# Substitutions in a nanobody against an Lrp/AsnC family regulator

The starting design is a 122-residue nanobody (VHH) modelled against a bacterial transcriptional regulator of the Lrp/AsnC family. All structures and outcomes here are computed predictions, and none has been checked by experiment.

Target sequence: MSVEAYVFIECDHSRSREVHDKLMKIAGVKEAKIVTGPYDIIAVVAASNFKVMGEVVISKIQKLNYVKRTLTNVIME

Starting nanobody: QVQLQESGGGLVQAGGSLRLSCAASGTIRRIYISGWYRQAPGKERELVASISSDGSTNYADSVKGRFTISRDNAKNTVYLQMNSLKPEDTAVYYCAVFDLINPRRMQFRFYWGQGTQVTVSS

Predicted complex (target, then binder):
Amino acid sequence: MSVEAYVFIECDHSRSREVHDKLMKIAGVKEAKIVTGPYDIIAVVAASNFKVMGEVVISKIQKLNYVKRTLTNVIME
Amino acid sequence: QVQLQESGGGLVQAGGSLRLSCAASGTIRRIYISGWYRQAPGKERELVASISSDGSTNYADSVKGRFTISRDNAKNTVYLQMNSLKPEDTAVYYCAVFDLINPRRMQFRFYWGQGTQVTVSS
């Protein structure tokens, strides 16, 4: 079963473009957009299962400099 | 809310061992992945080790064979056993969890600890 999730990413101020560019190089990140509101970036992560999705967040996204907090909502459509 | 408390850091001679602990408290639903990151001055943050809810582990190449991650689910505590320490292991070590905070809506939140200093002298 494959899964997709929206990952809401808060970054250090003024660093959203740098984080966005690095996100787009991560396998499993289908897209990323800099947005307004309480988070700075919304990414779409696609993975073969929830374990792989969690690994993308933990090992690829959260390790990036300037990434502070993330919230992950699985897409249920 | 979830609070993470790291302990076990300190100063150690090269070749020595340390065991880091991270106790999670507060409103925890189901920790899906736990991990340890480290960051040395002037360096990028590195995921050192992780352990998933099914028990599977991952390690950075730089620590394979020397570090072991484990957990005690009853205590919501994750451990990092660090053996054969090298000066290159000097960093602030951060505990982190990826928590399934709403299983009906499939929502996860990432939590950081405050970090604990590990210094390995040559």

Residues are numbered sequentially along each chain, without an antibody numbering scheme.

The nanobody lies across a target helix and a neighbouring strand. In CDR3, M106, F108 and F110 pair backbone to backbone with target V74, T72 and T70, while F98 rests against target M53, G54, V57, I58 and T72. CDR1 touches the helix, and CDR2 binds target K51 through D54 and S56. Framework residues Y37, Q39 and R45 hydrogen-bond to the helix and the following loop.

## F110T

With F110T, predicted affinity is about maintained. The CDR3 phenylalanine lay against target I58 and Q62. Threonine gives up I58 but hydrogen-bonds to Q62 and T70 and preserves the backbone pairing with T70, so polar contacts may compensate for the ring. The starting design remains the running best.

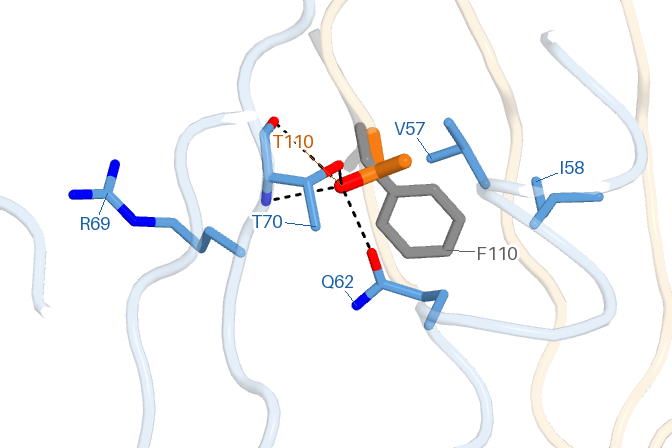
F110T beside target I58, Q62 and T70, with the old side chain gray, the new one orange and target residues blue. These views use one predicted model apiece and draw its polar contacts as dashes; a bond that most other predictions lack is treated as absent in the text.

## I33H, M106I and R109M

Think of I33H, M106I and R109M together as a predicted downgrade to binding. The original side chains touched target G54 and I58, F50 and V74, and L71, respectively. The mutant has no reliable modelled placement, so the loss cannot be traced to a contact, and it is set aside.

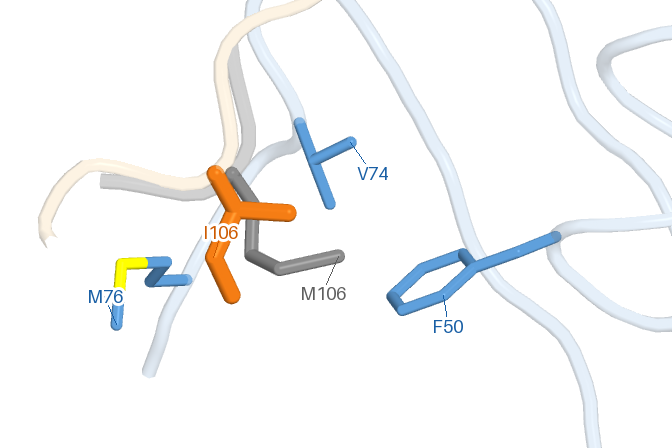
M106I near target F50, V74 and M76.

## F110L

Here F110L lowers predicted binding. Leucine is hydrophobic, like the ring that covered target I58 and Q62, but has a different shape and lacks threonine's hydroxyl. The model cannot place this mutant with confidence, leaving the cause uncertain. F110 stays.

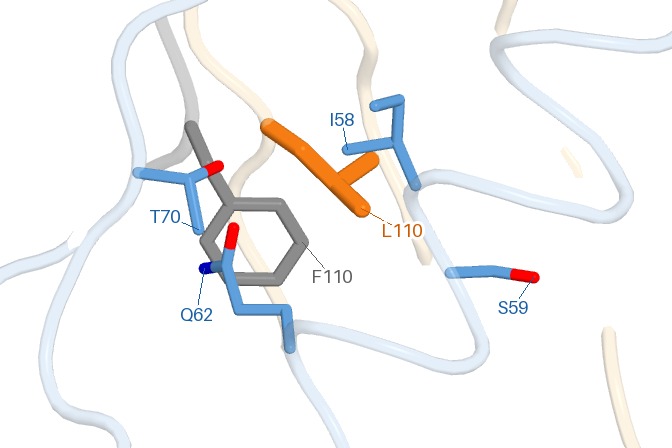
F110L near target I58, Q62 and T70.

## F98V and Q107Y

The mutant containing F98V and Q107Y is predicted to bind far more loosely. Valine may be too short to span the helix and strand as F98 did, and tyrosine replaces the amide that hydrogen-bonded to target N73. With no dependable pose, these remain conjectures. Neither substitution is kept.

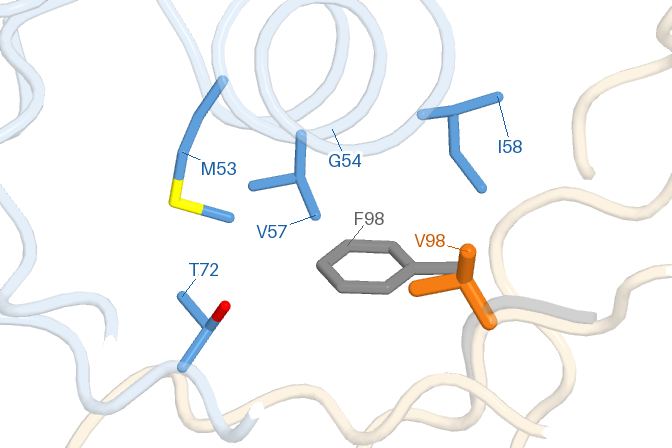
F98V laid onto the earlier design's pose, near target M53, V57, I58 and T72.

## Y32E

Y32E is expected to make the nanobody a far more potent binder. The CDR1 tyrosine leaned on target F50, which glutamate only grazes. The pose shifts: binder I33 moves from target G54 and I58 to F50, K51 and E55, and binder Y37 loses its hydrogen bond to the I58 backbone. Removing the ring may let the nanobody settle better, although the contacts do not explain so large a gain. This mutant becomes the running best.

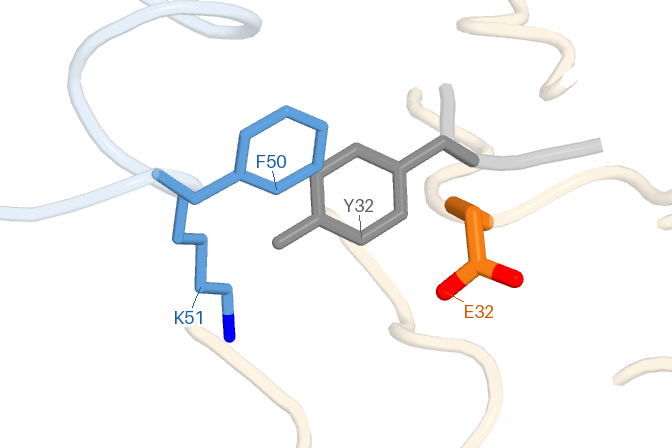
Y32E beside target F50 and K51.

## S52F and M106P

Relative to the running best, S52F with M106P is predicted to favor complex formation. In CDR2, serine scarcely reached target K51, whereas phenylalanine lies against K51 and E55, whose carbon chains can support a ring. Proline retains the backbone bond to target V74, adds contact with F50 and may stiffen CDR3. The pose shifts again, restoring the original I33 contacts and the Y37 hydrogen bond. Either substitution could be responsible, and both are carried forward.

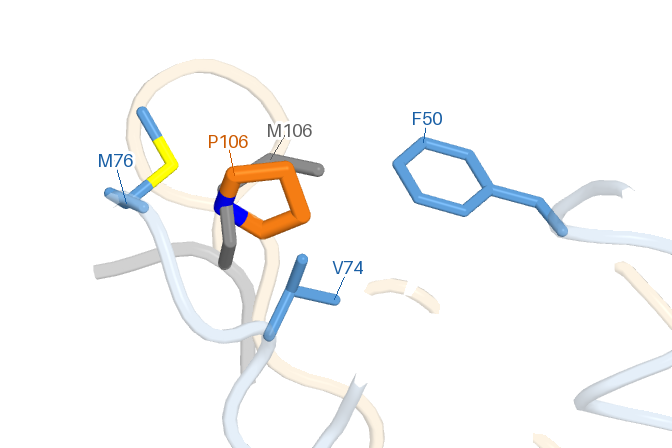
M106P beside target F50, V74 and M76.

## Q107W and F110D

With Q107W and F110D, predicted affinity worsens sharply. Tryptophan touches target L71 and N73 but loses glutamine's hydrogen bond to N73. Aspartate hydrogen-bonds to target Q62 and T70, but the I58 contact and the backbone pairing with T70 disappear. Both changes plausibly weaken the hold on the strand, and neither is retained.

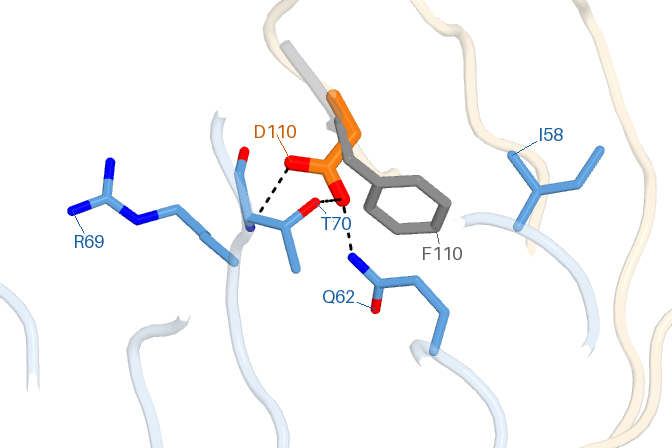
F110D among target I58, Q62, R69 and T70.

## R109Y

Think of R109Y as a large predicted downgrade. Both side chains rest on target L71, so the local contact does not explain it. Elsewhere, binder F98 and F108 lose target M53, and binder R45 loses a hydrogen bond to N65, suggesting that the rigid ring disturbs how the nanobody sits. R109 stays.

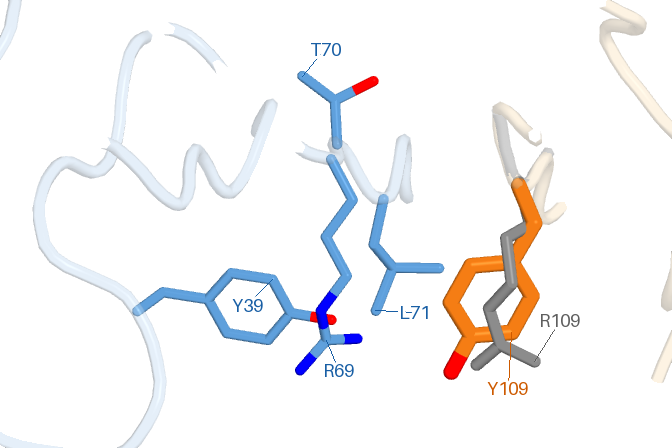
R109Y near target Y39, R69 and L71.

## P106E

Here P106E greatly lowers predicted binding. Glutamate keeps the backbone bond and contact with target V74 but loses F50, and binder F98 loses target M53. A flexible, charged side chain probably suits this hydrophobic patch poorly. Proline is retained.

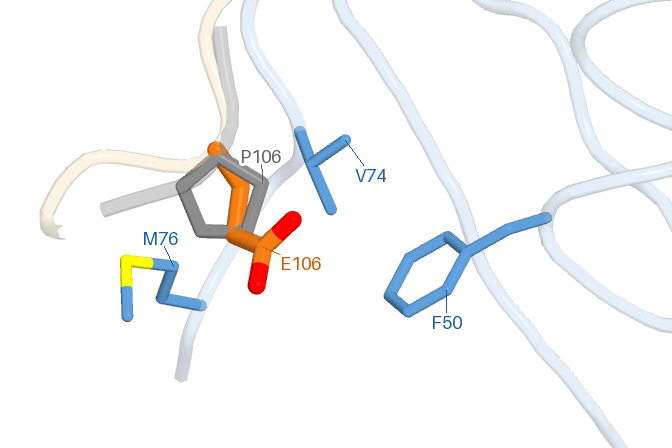
P106E beside target F50, V74 and M76.

## Q107W and R109D

The mutant carrying Q107W and R109D is expected to bind much more loosely. Aspartate forms a salt bridge with target R69 but abandons L71, and tryptophan again forfeits the N73 hydrogen bond. The new charge pair apparently cannot cover these losses. The running best is unchanged.

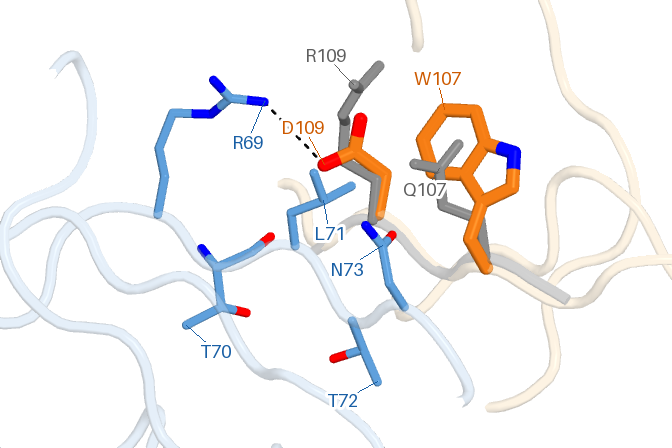
Q107W and R109D beside target R69, L71 and N73.

## F110D

F110D alone is predicted to make the binder less potent. Like threonine, aspartate hydrogen-bonds to target Q62 and T70 and gives up I58, but it also loses the backbone pairing with T70, which may explain the difference. The drop is smaller than with Q107W present, suggesting that the tryptophan carries its own cost. F110 stays.

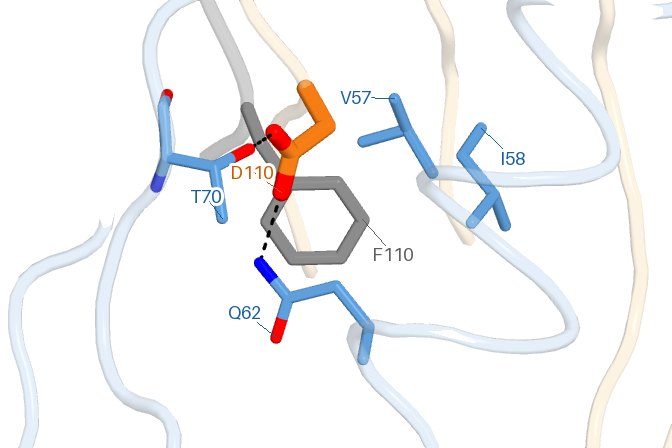
F110D beside target V57, I58, Q62 and T70.

## I33N and P106M

Relative to the running best, I33N with P106M strongly disfavors the modelled complex. Isoleucine sat on target G54 and I58, whereas polar asparagine only brushes the helix. Methionine keeps proline's contacts with target F50 and V74, though not its rigidity. Binder Q39 and R45 also lose hydrogen bonds. The two effects cannot be separated, and both substitutions are dropped.

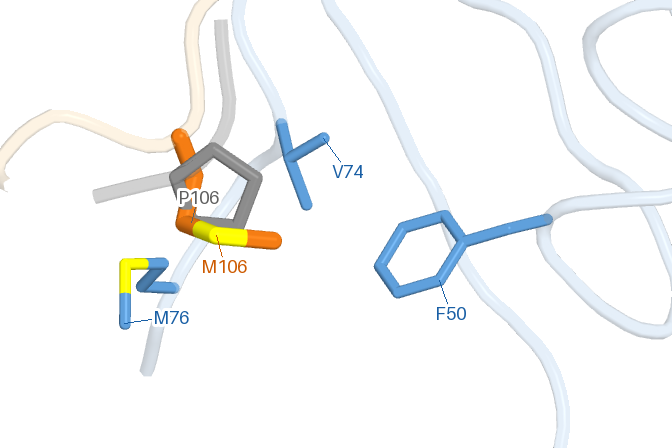
P106M near target F50, V74 and M76.

## F98W and R109M

With F98W and R109M, predicted affinity is roughly maintained. Tryptophan keeps target M53, G54, V57 and T72 but not I58, and methionine touches L71 as arginine did. Position 109 may therefore need a long, flexible chain more than a charge. The running best stands.

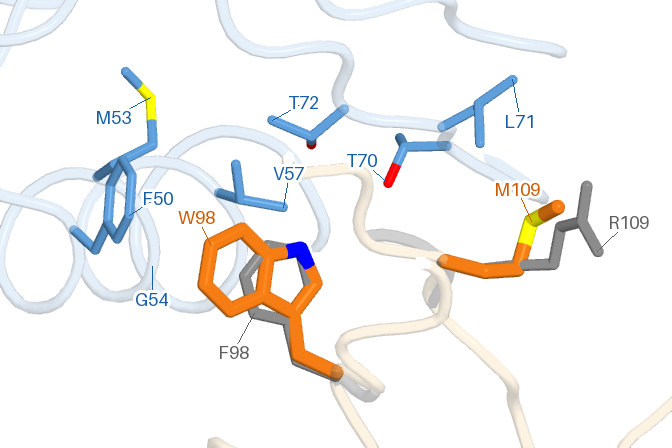
F98W and R109M among target M53, V57, L71 and T72.

## S56D, P106T and F108L

Think of S56D, P106T and F108L as a steep downgrade in predicted binding. Aspartate replaces serine's hydrogen bond to target K51 with a salt bridge, and threonine keeps proline's contacts. Leucine exchanges target M53 for F50, while binder F98 loses M53 and G54 and binder F110 loses I58. Looser hydrophobic packing is a plausible cause, but no substitution is isolated. None is kept.

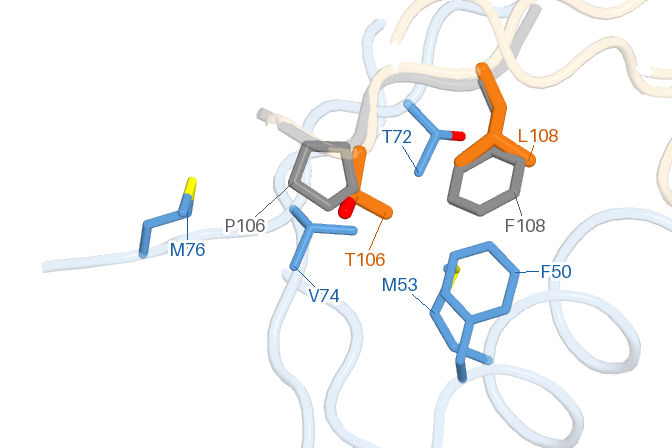
F108L and P106T beside target F50, M53, T72 and V74.

## F52M, S56L and F110L

Here F52M, S56L and F110L markedly lower predicted binding. Methionine keeps target K51 but loses E55, and L56 cannot make serine's hydrogen bond to K51. L110 still touches target I58 and Q62 but loses the backbone pairing with T70, echoing aspartate. Several framework hydrogen bonds also disappear, and the mutant is discarded.

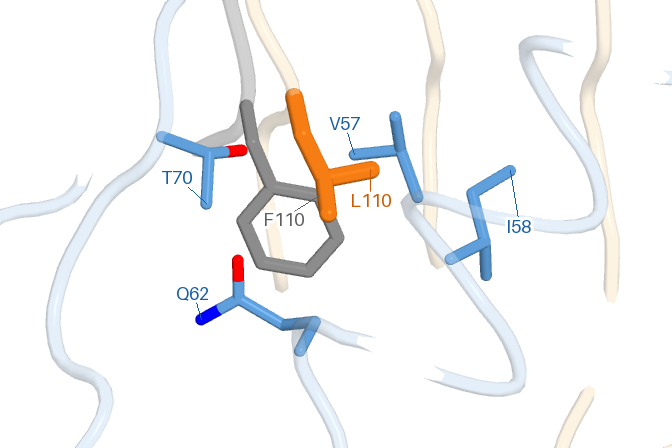
F110L beside target I58, Q62 and T70.

## I33V, F98W and P103R

The mutant containing I33V, F98W and P103R is predicted to bind more tightly. Valine keeps target I58 while releasing G54, and tryptophan keeps M53, G54, V57 and T72 while releasing I58. Binder F108 moves from target M53 to F50. Neither residue at CDR3 position 103 touches the target consistently. The smaller valine may make room for the larger ring, but the contacts do not establish which substitution helps. All three are kept.

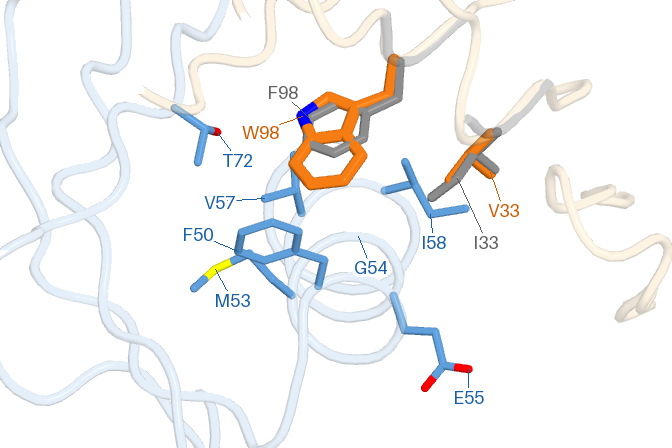
F98W and I33V among target M53, G54, V57, I58 and T72.

## The resulting design

The overall best carries Y32E, I33V, S52F, F98W, P103R and M106P. Its interface is confidently modelled, and its predicted binding is far better than that of the starting design.

Final nanobody: QVQLQESGGGLVQAGGSLRLSCAASGTIRRIEVSGWYRQAPGKERELVASIFSDGSTNYADSVKGRFTISRDNAKNTVYLQMNSLKPEDTAVYYCAVWDLINRRRPQFRFYWGQGTQVTVSS

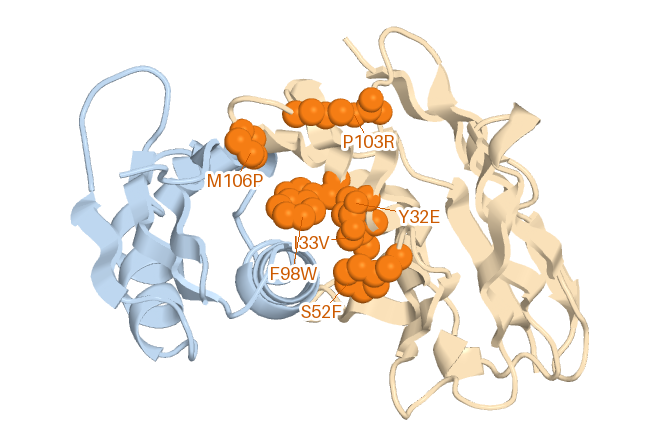
The final complex, with the target pale blue, the binder pale orange and side chains that differ from the start as orange spheres.

## What this target wants

The predictions favor a CDR3 that pairs its backbone with target T70, T72 and V74. They favor an aromatic residue at binder position 98 over target M53 and V57, proline at 106 against F50 and V74, and phenylalanine at 108 and 110, although threonine at 110 is tolerated in the starting design. Q107 supplies a hydrogen bond to target N73, and arginine or methionine at 109 covers L71.

Along the helix, they favor glutamate over tyrosine at binder position 32, a branched hydrophobic residue at 33, and F52, D54 and S56 around target K51. Framework Y37, Q39 and R45 hold the helix end and loop. Support for positions 33, 52, 56, 98, 107 and 108 comes only from combined substitutions.

The predictions disfavor glutamate at binder position 106, tyrosine at 109, leucine or aspartate at 110 and, less directly, tryptophan at 107. They also caution against trading hydrophobic packing or backbone pairing for a new salt bridge.